# A nanobody against a Sphingomonas DUF6894 protein

The target, a DUF6894 domain-containing protein from Sphingomonas sp. BK235: MALRFFHLRGVDEVLDQTGCEVDGLDIVRSTALRAARDVMSGDVREGKLDLRLRIDVETQDGAVIYSLPFARAISLFKNAEAA

The starting nanobody: QVQLQESGGGLVQAGGSLRVSCAASGRTDDDLGFAWFRQAPGKEREFLAAMRDEDSLRYGDSVRGRFTISRDYAKNSVDLQLDGLRPEDTAVYYCAAALNPRSYRMSQFYQYWGQGTQVTVSS

Here is the predicted structure of the unmutated complex.
Amino acid sequence: MALRFFHLRGVDEVLDQTGCEVDGLDIVRSTALRAARDVMSGDVREGKLDLRLRIDVETQDGAVIYSLPFARAISLFKNAEAA
Amino acid sequence: QVQLQESGGGLVQAGGSLRVSCAASGRTDDDLGFAWFRQAPGKEREFLAAMRDEDSLRYGDSVRGRFTISRDYAKNSVDLQLDGLRPEDTAVYYCAAALNPRSYRMSQFYQYWGQGTQVTVSS
Repeated sequence: MALRFFHLRGVDEVLDQTGCEVDGLDIVRSTALRAARDVMSGDVREGKLDLRLRIDVETQDGAVIYSLPFARAISLFKNAEAA
Repeated sequence: QVQLQESGGGLVQAGGSLRVSCAASGRTDDDLGFAWFRQAPGKEREFLAAMRDEDSLRYGDSVRGRFTISRDYAKNSVDLQLDGLRPEDTAVYYCAAALNPRSYRMSQFYQYWGQGTQVTVSS
């Protein structure tokens, strides 16, 4: 178990000031994925999807140990005749 | 600065209903989003419901169909109606809020928290 902070970064920034205890890198990755998709879900309901954002996972000392860009958190499927 | 105060907790029989309420005071502009979480002893804090407005609602899977979140914009309060209660719903229920929230379900993204209200469901 180690204390990890899940920050929203990119063109916007929302810092996790509380952190959470996570047990291993698999949990770090799944938590970051859920956070990213939760943000995107809310944004899509407002008619926007900004893939320039990411979730950075930091230690208490500020070292980034994992970074998940929003573009890697979803799959986009488009028509073959994209504009 | 936002202050949150939960109320309405108590003891209720299994199968019963209870309404918990969250009053917000202080800086209470239109950009607040609210959520309810709960925590039982020895368990992680669990997401129950979040609301930005009547068209922007989310529910946790374990409570879908049983709990209903509603908001009174004039009073800046958020209520959670708890129906079909079971002993495993026994927990401290927390209200949370964030200015311009970017997340519905992740507790890390809520800035303001109440002290909690105890809900106890007996068999």

Numbering runs sequentially along each chain and follows no antibody scheme. The site combines the target's helical residues Ala35, Asp38, Val39 and Arg45 with neighbouring strands and loops bearing Phe6, Leu8, Val14 and Asp16. The binder approaches with CDR2 and CDR3.

Every structure and binding outcome here is computed, and nothing has been measured. Edits are always to the binder, and each variant is compared with the reference, the best design so far.

## The loops along the helix

If we introduce Tyr104→Phe in CDR3, should we expect the binder to improve?

Result: No, expect no meaningful change. Both residues hydrogen-bond to target Asp38 through the backbone, so the hydroxyl appears dispensable. Tyr104 stays.

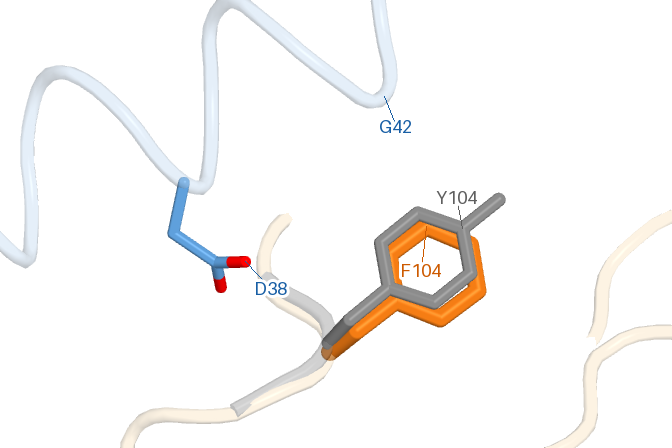
Tyr104→Phe near target Asp38 and Gly42, with the old side chain gray, the new one orange and target residues blue. Throughout, dashed lines are the polar contacts of just the one model drawn; the description keeps to bonds found in a majority of the models.

Does Ser56→Arg in CDR2 help, hurt or leave binding alone?

Result: It is predicted to help. Serine only grazes target Arg45, whereas the long, positive arginine reaches target Glu46 and forms a salt bridge, the likely source of the gain. This becomes the reference.

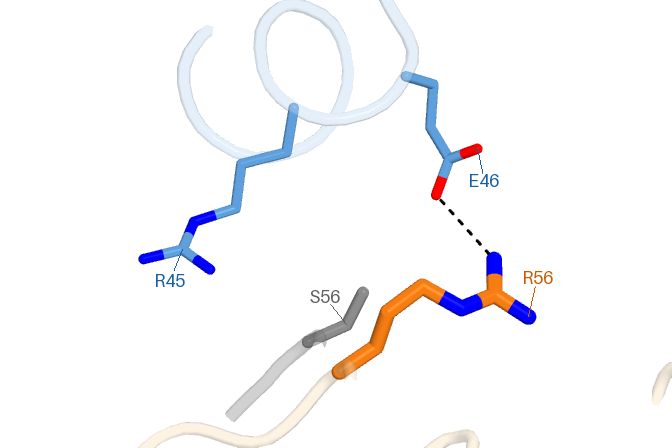
Ser56→Arg with target Arg45 and Glu46.

How is binding affected by Arg102→Leu in CDR3?

Result: Very negatively, in the prediction. Arginine forms salt bridges with target Asp12 and Asp43. Leucine packs against target Phe6, Leu8, Ala35 and Ile55 in a shifted pose, but that apparently cannot replace the charge pairing. We keep Arg102.

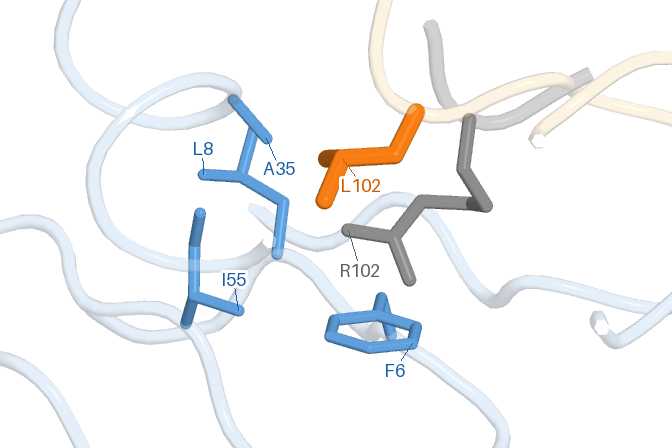
Arg102→Leu, the old binder laid onto the new pose, with target Phe6, Leu8, Ala35 and Ile55.

Is binding worse or better with Arg102→Phe/Tyr104→His?

Result: Far worse, as modelled, so the reference stands. No reliable pose emerges, leaving no new contacts to read. Removing the charge at 102 again is a plausible cause, though His104 may contribute.

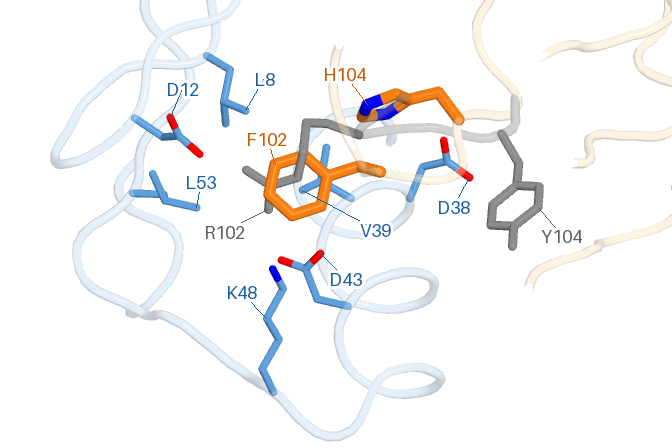
Arg102→Phe/Tyr104→His with target residues including Asp12, Asp38 and Asp43.

Is Arg56→Lys/Arg58→Lys/Phe109→His, spanning CDR2 and CDR3, a neutral change?

Result: No, it is predicted to be highly detrimental, and we discard it. In the reference, Arg56 pairs with target Glu46, Arg58 hydrogen-bonds to target Ser41, and Phe109 rests on target Leu8 and Val39. Lysine keeps the charge with fewer hydrogen-bonding options, and histidine is more polar than phenylalanine. The variant has no dependable pose, and we cannot apportion the blame.

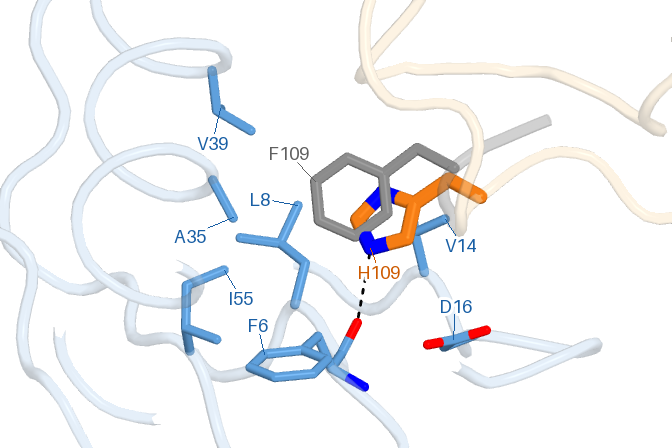
Phe109→His with target residues including Leu8, Val14 and Val39.

## CDR3 and its neighbours

If we introduce Gln108→Phe, should we expect an improvement?

Result: Yes, improvement is expected. Glutamine lies against target Phe6 and Asp16. The ring keeps both contacts and adds target Thr31 and Ala35, probably burying more nonpolar surface. We carry it forward.

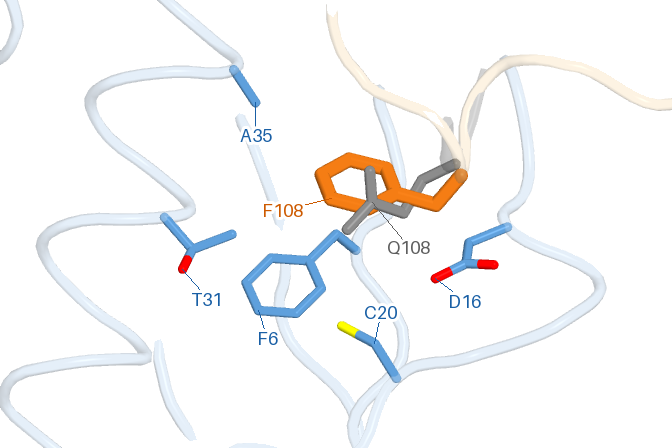
Gln108→Phe with target Phe6, Asp16, Cys20, Thr31 and Ala35.

How would you rate Ala98→Val/Asn100→Ser: helpful, harmful or neutral?

Result: Helpful, by prediction, and both edits join the reference. Neither old residue contacts the target steadily, and the new ones merely brush target Val14. Elsewhere, binder Arg58 gains a salt bridge to target Asp38 and escapes the like charge of target Arg45, while binder Arg102 loses some packing. The pair may act indirectly, by adjusting how the loops sit.

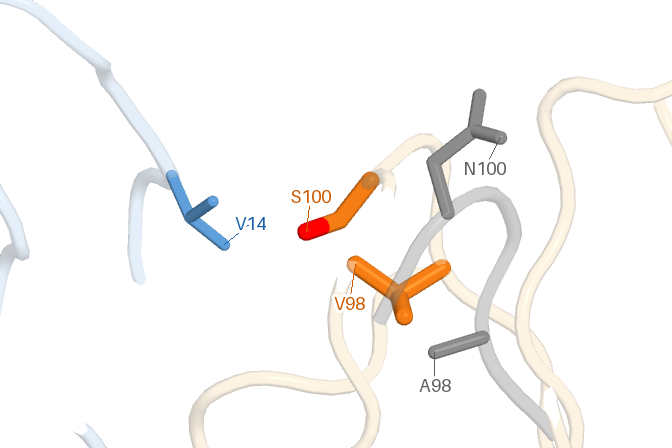
Ala98→Val/Asn100→Ser with target Val14.

What does Arg105→Gly do to binding?

Result: It weakens predicted binding, so Arg105 stays. The backbone hydrogen bond to target Asp38 survives, but packing on that residue goes, and binder Arg102 and Tyr104 come away from target Val39. Glycine's flexibility may unsettle the loop.

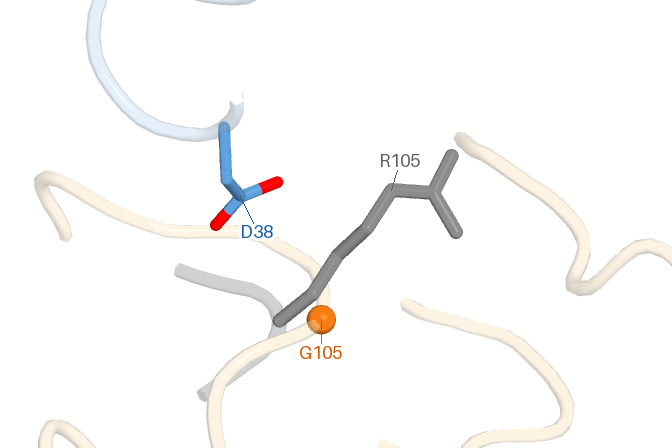
Arg105→Gly with target Asp38.

Is binding better or worse with Phe109→Thr?

Result: Much worse, as computed, and we keep Phe109. The ring covers target Leu8, Val14 and Ala35, while threonine makes no lasting contact. Binder Arg58 also loses its bonds to target Asp38 and Ser41, suggesting that the ring helps seat the whole interface.

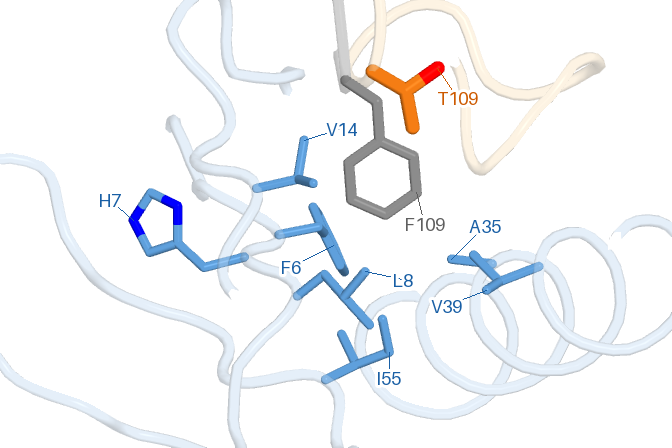
Phe109→Thr with target residues including Leu8, Val14 and Ala35.

Is Arg105→Ala neutral as far as binding goes?

Result: Yes, it is predicted to be neutral, and the reference is unchanged. Like glycine, alanine keeps only the backbone bond to target Asp38, so glycine's cost more likely reflects flexibility than lost arginine contacts. Binder Arg56 also loses its salt bridge here, without evident penalty.

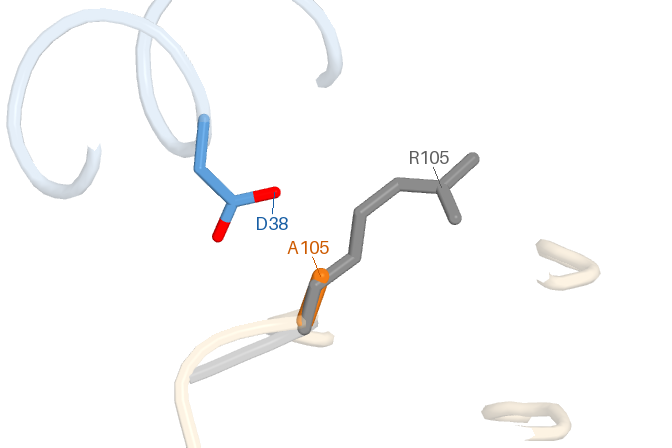
Arg105→Ala with target Asp38.

## The rim of the interface

Should we expect improvement from Gly33→Ser/Leu99→Lys/Tyr104→Phe, which combines CDR1 and CDR3 edits?

Result: Yes, better binding is expected, and this becomes the reference. Positions 33 and 99 make no steady target contact before or after. Tyr104 packs on target Val39, and Phe104 adds target Val14. Yet Phe104 alone was neutral in the starting design, so we cannot credit any single edit.

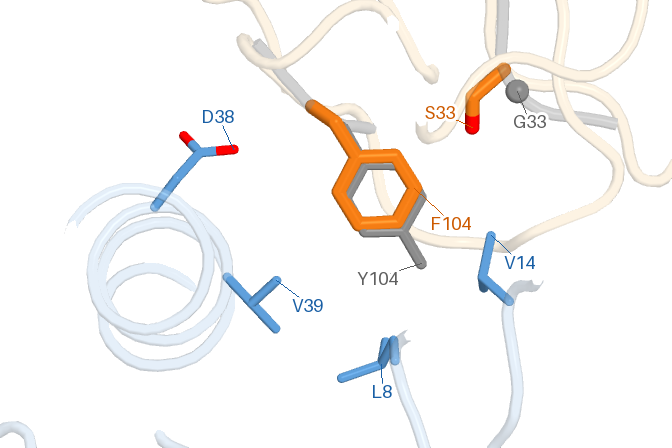
Tyr104→Phe and Gly33→Ser with target Leu8, Val14, Asp38 and Val39.

Does Leu57→Tyr in CDR2 help, hurt or neither?

Result: Neither, in the prediction. Both side chains only skim target Arg45, so the ring seems to find nothing more to grip. Leu57 stays.

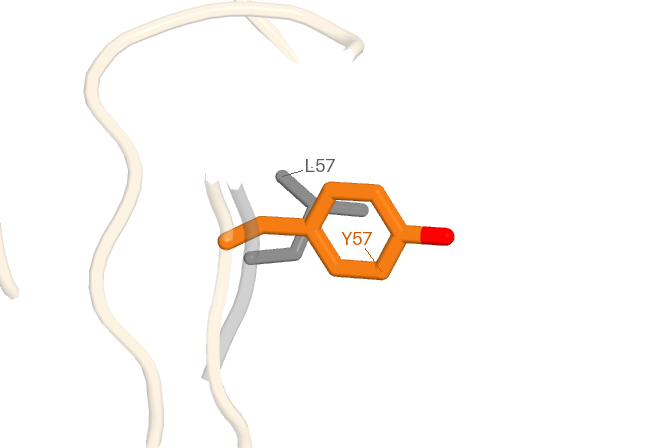
Leu57→Tyr, with no target residue close enough to draw.

## The helix face and the adjoining strands

How is binding affected by Arg58→Phe/Phe109→Tyr?

Result: Predicted binding falls sharply, and we keep the reference. Phe58 leans on target Arg45 but gives up the salt bridge to target Asp38 and the hydrogen bond to target Ser41. Tyr109 hydrogen-bonds to the backbone of target Phe6 but leaves target Leu8 and Ala35. Either loss could matter.

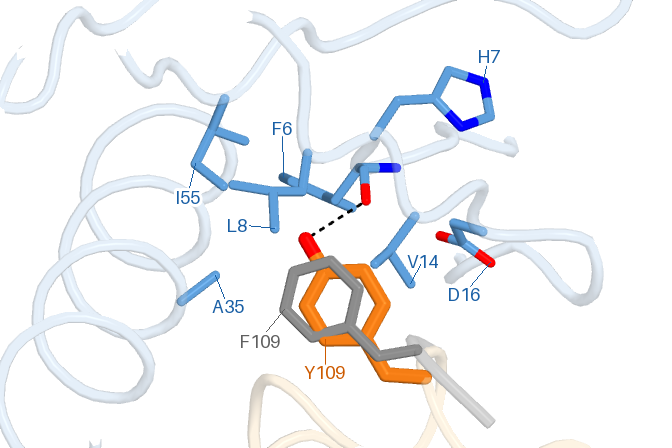
Phe109→Tyr with target residues including Phe6, Leu8, Val14 and Ala35.

Is binding worse or better with Asp55→Gly in CDR2?

Result: Neither; predicted binding is about the same. Asp55 began with a backbone hydrogen bond to target Arg45, but in this reference it has no steady contact to lose, and glycine adds none. Asp55 stays.

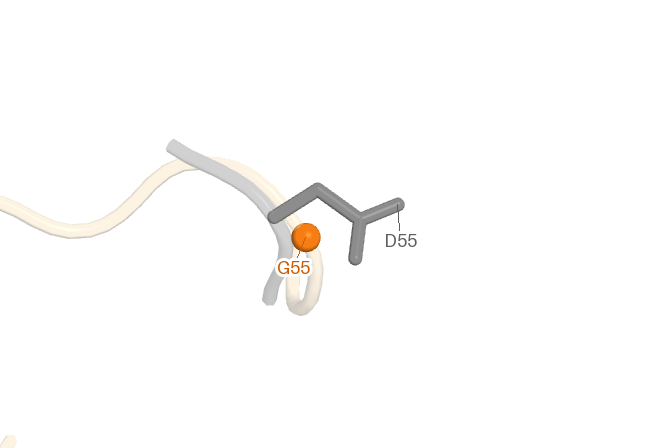
Asp55→Gly, with no target residue near enough to draw.

Is Phe108→Arg a neutral change?

Result: No, it is computed to be strongly detrimental, so Phe108 stays. Arginine gains a salt bridge to target Asp16 and a backbone hydrogen bond with target Gln17, but abandons target Thr31 and Ala35. As with glutamine, a polar side chain seems to cover this patch less well than the ring.

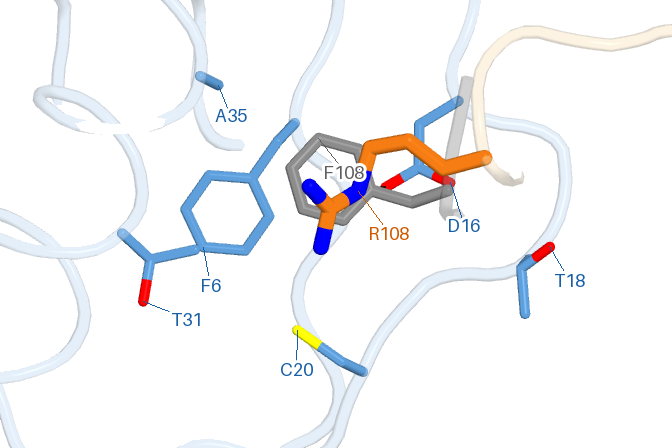
Phe108→Arg with target residues including Phe6, Asp16, Thr31 and Ala35.

If we introduce Arg105→Ser/Phe109→Trp, should the binder improve?

Result: No, expect a decline, and neither edit is kept. Ser105 trades packing on target Asp38 for another hydrogen bond to it. Trp109 retains phenylalanine's contacts, adds target Val39 and Ile55, and hydrogen-bonds to target Asp38. These richer contacts do not explain the decline, and neither edit is tested alone.

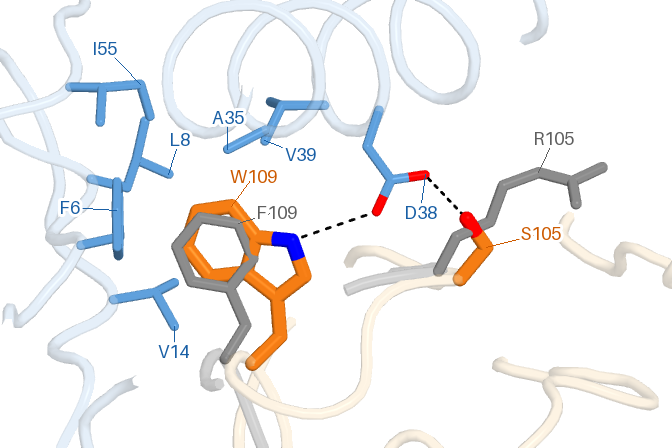
Arg105→Ser/Phe109→Trp with target residues including Asp38, Val39 and Ile55.

## What this target wants

The best design carries Gly33→Ser/Ser56→Arg/Ala98→Val/Leu99→Lys/Asn100→Ser/Tyr104→Phe/Gln108→Phe. It has a confidently modelled interface and is predicted to bind far better than the start.

Its sequence: QVQLQESGGGLVQAGGSLRVSCAASGRTDDDLSFAWFRQAPGKEREFLAAMRDEDRLRYGDSVRGRFTISRDYAKNSVDLQLDGLRPEDTAVYYCAAVKSPRSFRMSFFYQYWGQGTQVTVSS

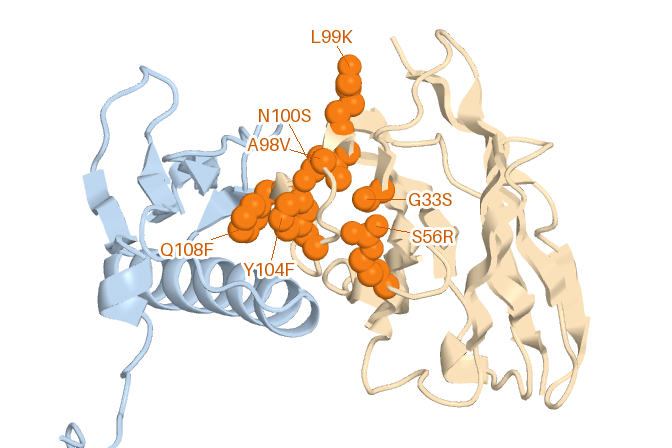
The whole final complex, target pale blue and binder pale orange, with side chains that differ from the start as orange spheres.

The predictions favor arginines facing the target's acids: binder Arg102 at Asp12 and Asp43, Arg56 at Glu46 and, though never tested alone, Arg58 at Asp38. They also favor nonpolar cover beside those charges, with binder Phe108 over target Phe6, Thr31 and Ala35, and Phe109 over target Leu8, Val14 and Ala35. Binder Phe104 and Met106 extend that packing.

Binder position 105 bonds through its backbone and accepts alanine, while 55 and 57 tolerate the edits tried. The predictions argue against a hydrophobic residue at 102, glycine at 105, arginine at 108 and a small side chain at 109. No variant replacing Phe109 with another ring matches its reference either, though each carries other edits.